# Reading a minibinder's interface with GreA, one mutation at a time

The target is the transcription elongation factor GreA from Bacillota, possibly a single domain of it: MDNKKNILTYAGLKKLEDELEQLKVVKRKEVSQKIKEAREQGDLSENAEYDAAKDEQRDIEARIEEIEKILKNAEVVVEEEVDLDKISIGCKIRILDCEFDEELEYKIVGSTEANSLKGKISNESPVGKALLGKKVGDTVTVETQVGELTYKVLEIQRAEEN

The starting design is a 67-residue minibinder: GPPTWAALEARARELERRIEAAGDPDLAEFLERLKVYIVAIDMTPEEVEVELDAIEDEFEIRERRRQ

Co-folded model of the target and the binder:
Amino acid sequence: MDNKKNILTYAGLKKLEDELEQLKVVKRKEVSQKIKEAREQGDLSENAEYDAAKDEQRDIEARIEEIEKILKNAEVVVEEEVDLDKISIGCKIRILDCEFDEELEYKIVGSTEANSLKGKISNESPVGKALLGKKVGDTVTVETQVGELTYKVLEIQRAEEN
Amino acid sequence: GPPTWAALEARARELERRIEAAGDPDLAEFLERLKVYIVAIDMTPEEVEVELDAIEDEFEIRERRRQ
Repeated sequence: MDNKKNILTYAGLKKLEDELEQLKVVKRKEVSQKIKEAREQGDLSENAEYDAAKDEQRDIEARIEEIEKILKNAEVVVEEEVDLDKISIGCKIRILDCEFDEELEYKIVGSTEANSLKGKISNESPVGKALLGKKVGDTVTVETQVGELTYKVLEIQRAEEN
Repeated sequence: GPPTWAALEARARELERRIEAAGDPDLAEFLERLKVYIVAIDMTPEEVEVELDAIEDEFEIRERRRQ
């Protein structure tokens, strides 16, 4: 049965792997020490420092599990090998927003890497879905729950790492 | 605390009223664009808050210059 893959760029993979290492090697040890120090202060039943450290530990372990699940089902798009004939995950694109008459630049990424403040849009968003597979010169109409947008694809580029 | 959608919506409506009263078409366009892109690229509440902060900061700068 097909499992839904978590689509990652190489940069996204590296970030998750670095975070996982930080959590396993550094944060886990730090929180264990905090718990030990809080226990040495006495009554655990009324110890806010102990409770806070235990909450932090739960968060760390939950994040570790989450990252491991993402990585287990990961499919990595190598940005240097991205075919620039058509829009695909890992491309940086320049498009014209026909309604606002403004050029926009986006990198198409998997949903776990999406961050509109850094110009990264999800392949699962209405705009991302509509742009996948399109070529320079194509006009794309995007229907959303608030209306319809029209874009023209101006350029497809190999993404640069940020 | 973390922004809720209800709080962001109320904030956007109030900012819209202030911008309209001041007669600032550029900021009105920026706010309308934000409303569209919230759904078009699936913006998170945190991302929307940053954009609203930026629009509001610019509005406050322009209001001081008008006085």

The site on GreA combines strand residues such as D97, E102, I121, L149 and Y151, the helix residues P126 and V127, and loops carrying E99, F100 and the stretch from A114 to L117. It thus offers hydrophobic side chains alongside acidic ones. The binder meets it with helix 2, the loop that follows, and helix 3.

All structures and outcomes here are computed predictions, and none has been checked by experiment. Each variant is made from, and compared with, the best design so far, called the template.

## Y37H

Can a smaller ring stand in for the tyrosine on binder helix 2? Y37H is predicted to diminish binding. Y37 hydrogen-bonds to target D97 and Y151 and rests against Y151, whereas the histidine variant cannot be placed reliably on GreA. Histidine may be too short to reach the same partners.

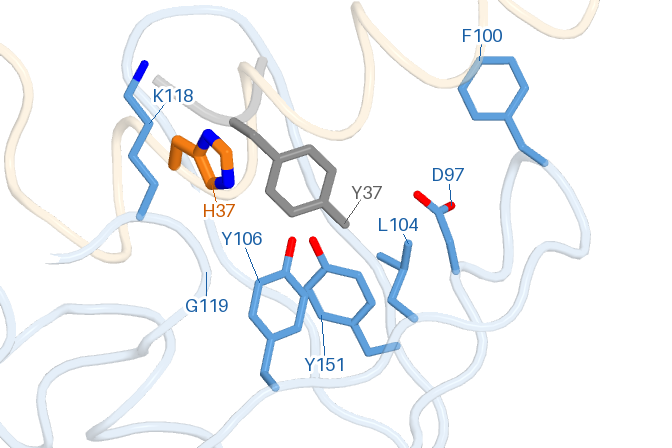
Y37H is shown near target D97 and Y151, with the old side chain gray, the new one orange and target residues blue. Throughout, dashed lines are the polar contacts of just the one model drawn; the text goes by what most predictions agree on, which may be fewer bonds.

## D42N

What happens when the aspartate in the binder's loop becomes an amide? The prediction for D42N is diminished binding. D42 lies against target S125, and with asparagine no dependable pose emerges. The mutation removes a charge and alters hydrogen bonding while nearly preserving shape, but the S125 contact alone does not explain the loss.

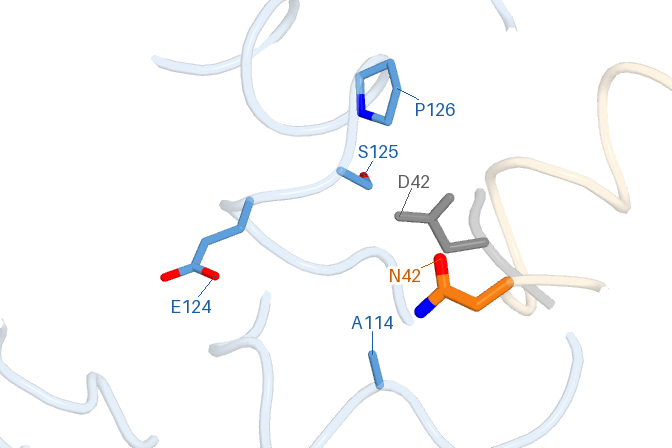
D42N is shown with target E124, S125 and P126.

## A40G

Does the methyl group at position 40 of binder helix 2 matter? Removing it with A40G is predicted to diminish binding. A40 forms a backbone-to-backbone hydrogen bond with target V127, while the variant's placement is uncertain. Glycine has the atoms for that bond, but its flexibility may make the helix less able to hold them in position.

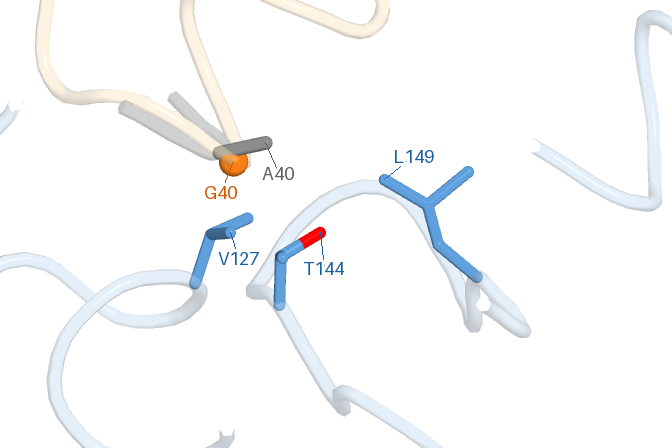
A40G is laid onto the template's pose, beside target V127, T144 and L149.

## V36I

What does one extra carbon do at position 36 of binder helix 2? V36I is predicted to boost binding greatly, and this variant becomes the template. Valine touches target L149; isoleucine keeps that contact and also reaches F100. The longer side chain plausibly fills the space between these hydrophobic residues more completely.

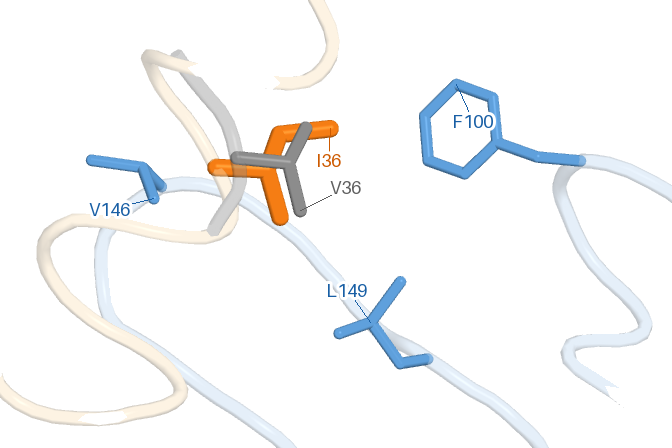
V36I is shown among target F100, V146 and L149.

## E32R

How does a charge reversal at position 32 of binder helix 2 fare? E32R sharply diminishes predicted binding. E32 has no persistent contact with GreA, yet the arginine variant lacks a trustworthy pose. No lost contact accounts for this, so a residue without a partner is not automatically free to change.

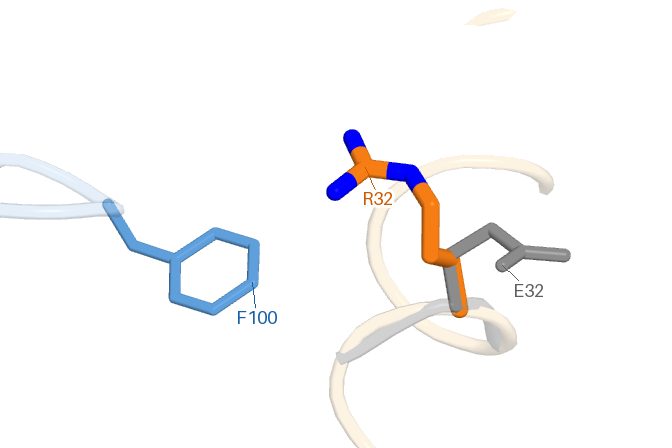
E32R is overlaid on the template's pose, with target F100 drawn.

## E47K

Can lysine replace the glutamate at position 47 of binder helix 3? Binding is predicted to diminish greatly with E47K. The glutamate lies along target N115, S116 and L117 and hydrogen-bonds to the S116 backbone; with lysine, the complex has no convincing arrangement. A carboxylate accepts hydrogen bonds while a charged amine donates them, so lysine probably offers this loop unsuitable chemistry.

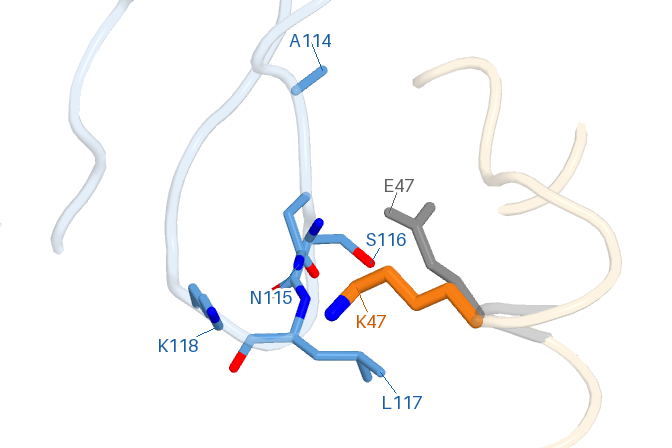
E47K is laid onto the template's pose, next to target N115, S116 and L117.

## E29R

What about swapping glutamate for arginine at position 29 of binder helix 2? E29R is predicted to boost binding, and it joins V36I in the template. E29 only grazes target F100, whereas R29 settles against it. Arginine's long chain and flat end suit an aromatic neighbor, and a positive charge may also be more welcome near the target's acidic E99.

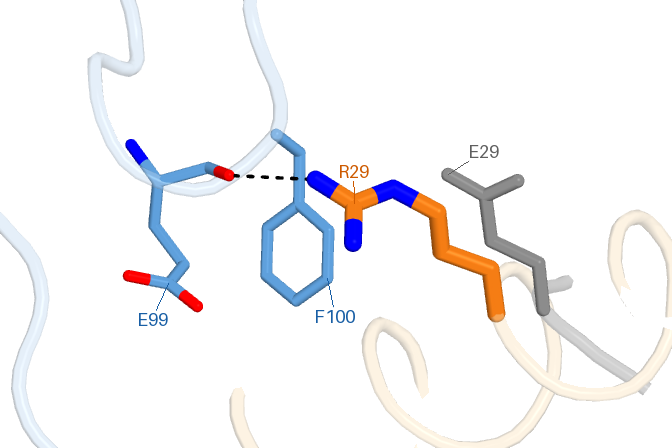
E29R is shown beside target E99 and F100.

## E47V

Would a small hydrophobic residue serve at binder position 47? E47V is expected to diminish binding. Valine still touches target S116 and L117, but gives up the N115 contact and the hydrogen bonds to S116.

Elsewhere, binder R29 and R33 gain salt bridges to target E99 and D97, respectively, and binder F30 meets target F100. Meanwhile binder I36, D42 and V50 part from target F100, S125 and L117, in that order. The gains apparently do not repay the losses.

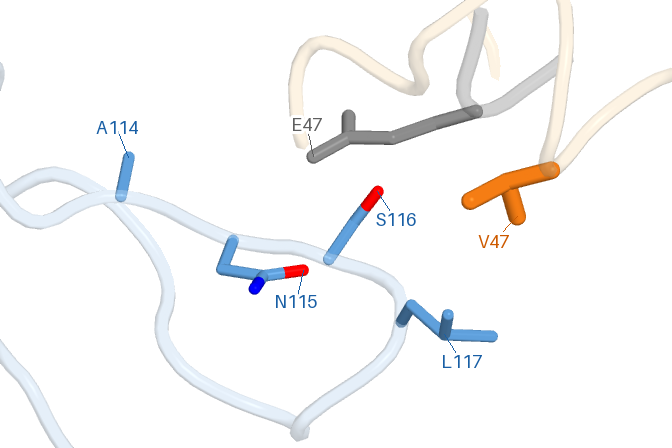
E47V is shown against the target loop from A114 to L117.

## R13A

Does trimming an arginine on binder helix 1 make a difference? R13A leaves predicted binding about the same, so the template keeps R13. Neither side chain makes lasting contact with GreA, which fits a position outside the interface.

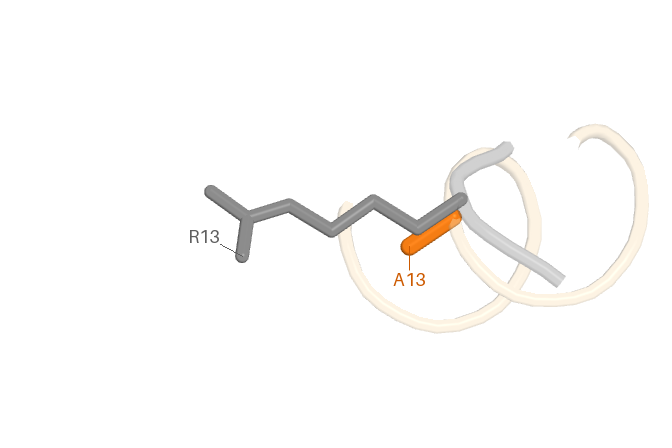
R13A is shown with no target residue close enough to be drawn.

## I41F

What comes of an aromatic ring at position 41 of binder helix 2? With I41F, predicted binding is essentially unchanged, and the mutation is not kept. Phenylalanine retains isoleucine's contacts with target I121 and V127 and adds Y106.

Binder R29, F30 and R33 also gain contacts, but binder I36 loses target F100, and binder Y37 loses its hydrogen bond to target D97 and its contact with L104. The ring seems to redistribute contacts without a net benefit.

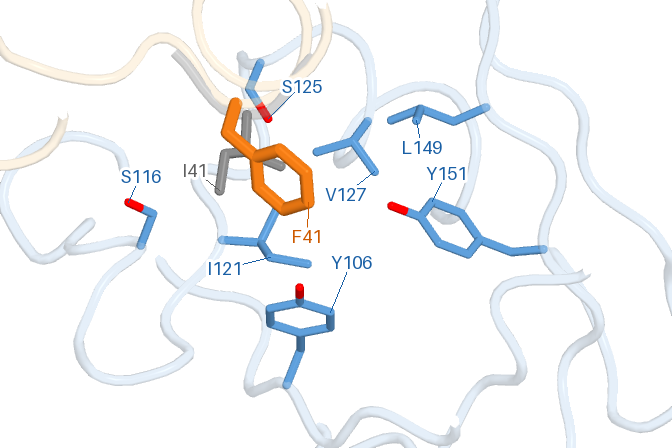
I41F is shown with target Y106, I121 and V127.

## Y37E

How does an acid fare in place of the binder's Y37? Y37E is predicted to diminish binding severely. The tyrosine hydrogen-bonds to target D97 and Y151 and, in this template, leans on L104 and L149. Glutamate holds none of these contacts. Binder I36 also loses target F100, although binder R33 gains a salt bridge to D97. A negative charge is probably a poor match for leucines and a nearby aspartate.

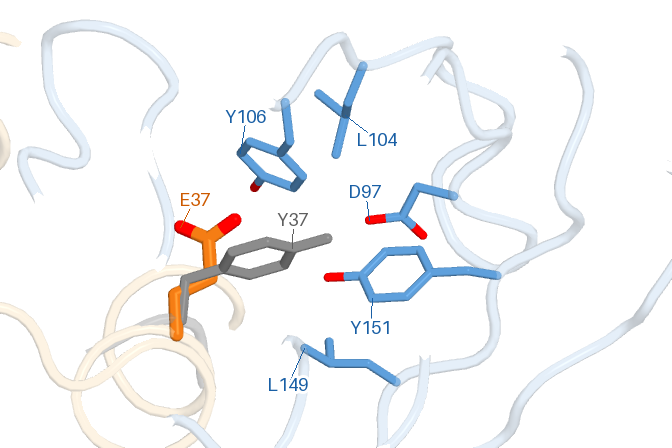
Y37E is shown among target D97, L104, L149 and Y151.

## E47D

What if binder position 47 keeps its charge on a shorter side chain? Modelled binding is diminished by E47D. Aspartate still hydrogen-bonds to target S116 and touches L117, but loses the bond to the S116 backbone and the close fit along N115 and S116. Binder I36 loses target F100, while binder F30 and R33 gain contacts. Taken with the lysine and valine variants, this suggests that the loop favors a carboxylate with glutamate's reach.

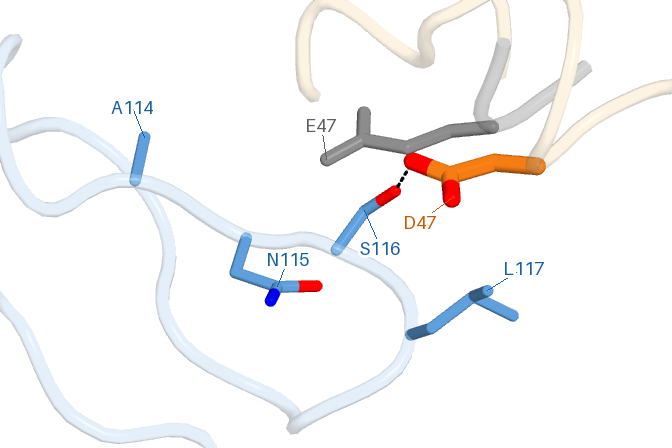
E47D is shown beside target N115, S116 and L117.

## Y37R

Can arginine take the place of the binder's Y37? Y37R is predicted to leave binding about level, and tyrosine stays. Arginine merely brushes target Y106 and L149, giving up tyrosine's hydrogen bonds, and binder I36 loses target F100. New contacts from binder F30 to target F100 and from binder R33 to target D97 may compensate.

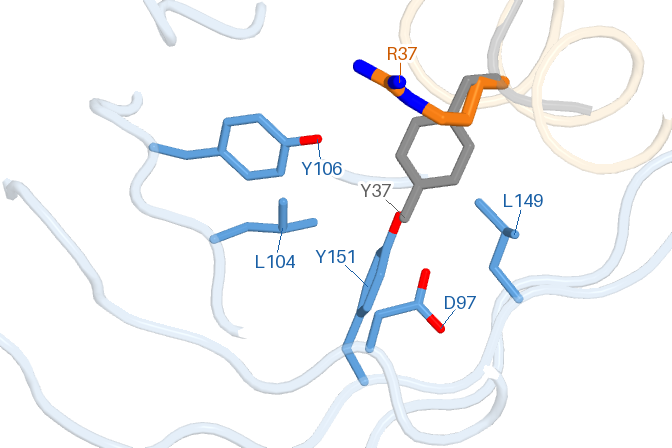
Y37R is shown with target D97, Y106, L149 and Y151.

## F30K

What follows when lysine replaces the phenylalanine on binder helix 2? F30K is predicted to boost binding, making the template E29R/F30K/V36I. Neither the outgoing F30 nor the new K30 contacts GreA consistently, so direct contacts do not explain the gain. Lysine might suit a solvent-facing position better, or complement the site's acidic residues from a distance.

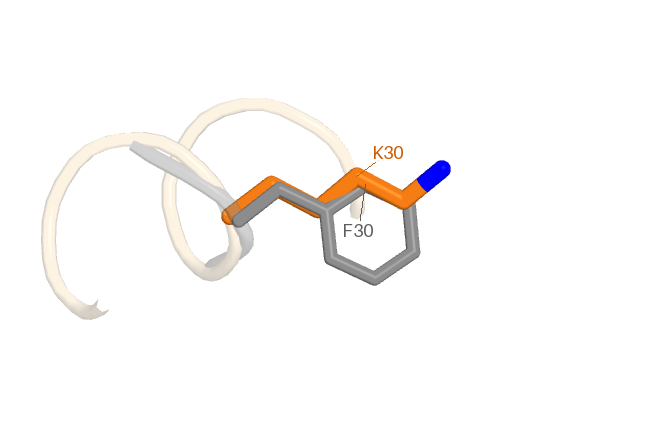
F30K is shown with no target residue near enough to appear.

## Y37R with K30 in place

Does the same mutation behave the same way in a different template? This time Y37R is predicted to diminish binding. Arginine again only skims target Y106 and L149, the hydrogen bonds to D97 and Y151 disappear, and binder I36 loses target F100. Now, however, nothing is gained elsewhere. The earlier tolerance may have depended on compensating contacts, including that of the binder's former F30.

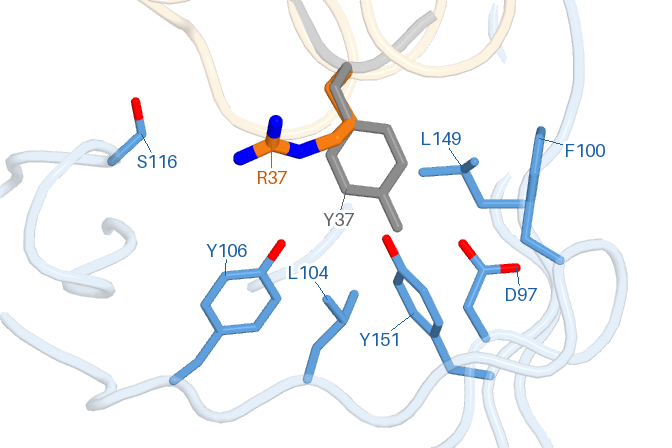
Y37R is shown near target D97, F100, Y106, L149 and Y151.

## I36V

What happens if binder position 36 returns to valine? I36V makes little difference to predicted binding, and isoleucine is retained. I36 contacts target F100, G147 and L149, while valine contacts V146 and L149. The extra carbon that mattered so much earlier seems dispensable here, perhaps because binder R29 now also engages F100.

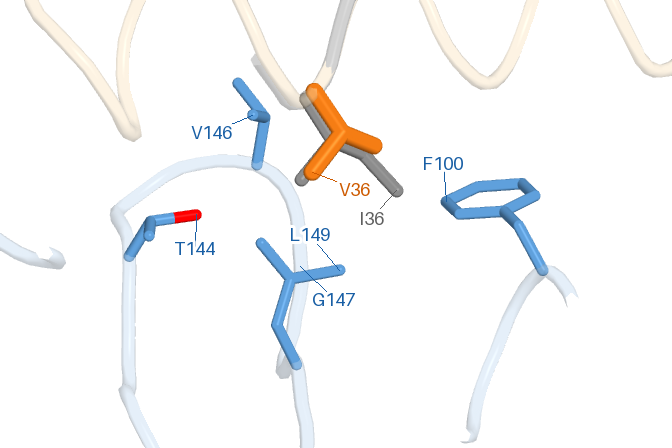
I36V is shown among target F100, V146, G147 and L149.

## D42Q

How does glutamine do at position 42 in the binder's loop? Predicted binding holds about steady with D42Q, so D42 stays. Glutamine keeps the contact with target S125 and extends to P126. Since it is neutral like asparagine, lost charge alone is an unlikely explanation for the D42N result, although the templates differ.

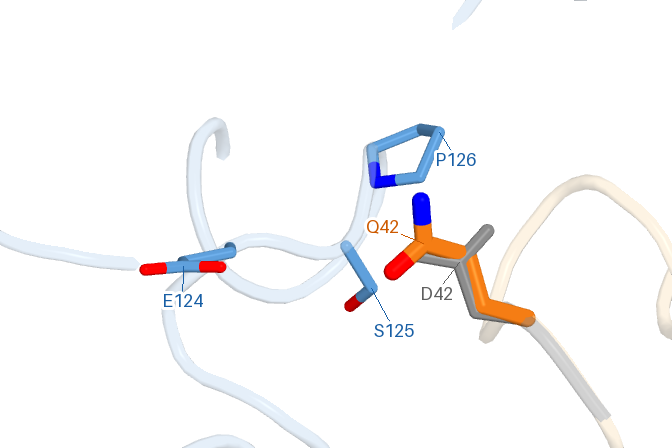
D42Q is shown alongside target E124, S125 and P126.

## E51Y

What does tyrosine bring to position 51 of binder helix 3? E51Y has no clear effect on predicted binding and is not carried forward. The glutamate hardly reaches target L117, whereas tyrosine lies against it and hydrogen-bonds to the S116 backbone. These added contacts bring no evident benefit, possibly because ordering the side chain and displacing water offset them.

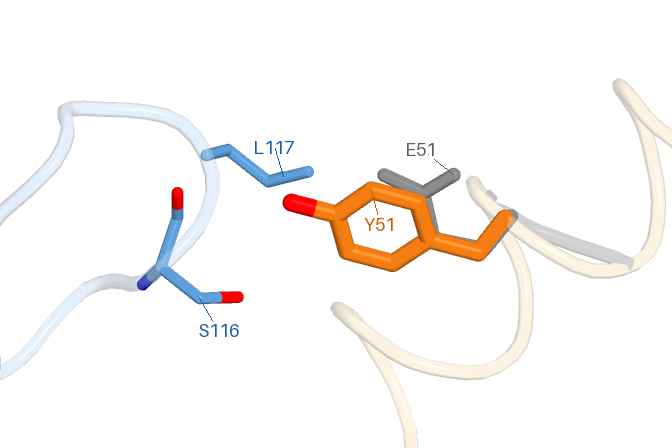
E51Y is shown with target S116 and L117.

## A40M

How does a long hydrophobic side chain fare at binder position 40? A40M is predicted to diminish binding greatly. Alanine's backbone hydrogen-bonds to that of target V127, while the methionine variant finds no reliable pose. Such a bond requires the chains to approach closely, and methionine probably crowds them apart. Together with A40G, this points to a need for a small residue that favors a helix.

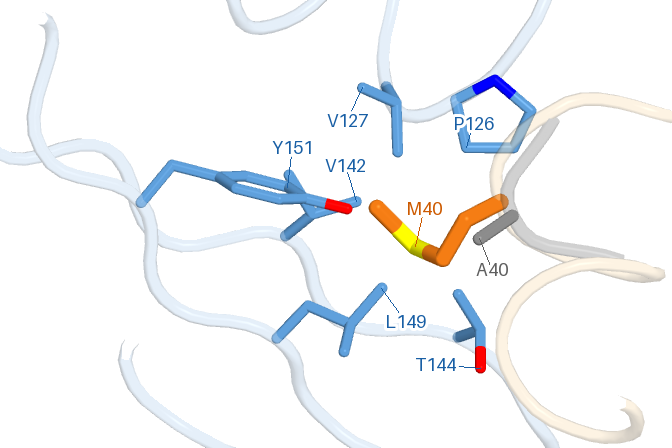
A40M is laid onto the template's pose, among target P126, V127, T144 and L149.

## The resulting design

The best design overall is E29R/F30K/V36I, which is predicted to bind far better than the start.

Its sequence is: GPPTWAALEARARELERRIEAAGDPDLARKLERLKIYIVAIDMTPEEVEVELDAIEDEFEIRERRRQ

Its interface is modelled with confidence. Binder helix 2 runs from target E99 and F100 across the strand residues to V127, while helix 3 meets the loop around S116 and L117.

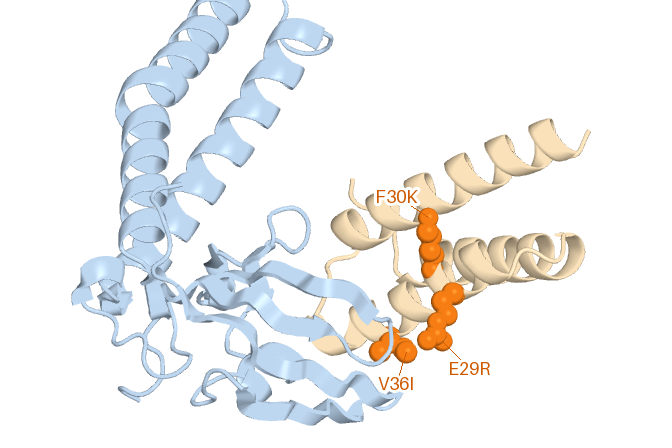
The final complex is shown with GreA pale blue, the binder pale orange and the side chains of E29R/F30K/V36I as orange spheres.

## What GreA wants from a binder

The predictions favor a helix that brings positive charge to the target's acidic residues and hydrophobic side chains to its nonpolar surface. In the final design, binder R29 and R33 both rest on target F100 and form salt bridges with E99 and E102, respectively. Lysine is preferred to phenylalanine at binder position 30, despite having no steady partner.

Further along the binder, position 36 favors a branched hydrophobic residue, with isoleucine far ahead at first and valine comparable in the final setting. Tyrosine is the most dependable choice at 37, where it combines hydrogen bonds to target D97 and Y151 with hydrophobic contact. Position 40 favors alanine against the target's V127 backbone, and 41 accepts isoleucine or phenylalanine. Position 42 accepts aspartate or glutamine, while 47 favors glutamate for its reach to the target's S116 backbone. Binder V39 and V50 also make contact, though no variant tests them.

The predictions argue against histidine or glutamate at binder position 37, and against arginine there once K30 is present. They also disfavor glycine or methionine at 40, asparagine at 42, and lysine, valine or aspartate at 47. Added positive charge has to be judged position by position: it is predicted to boost binding at 29 and 30, but to diminish it greatly at 32 and 47.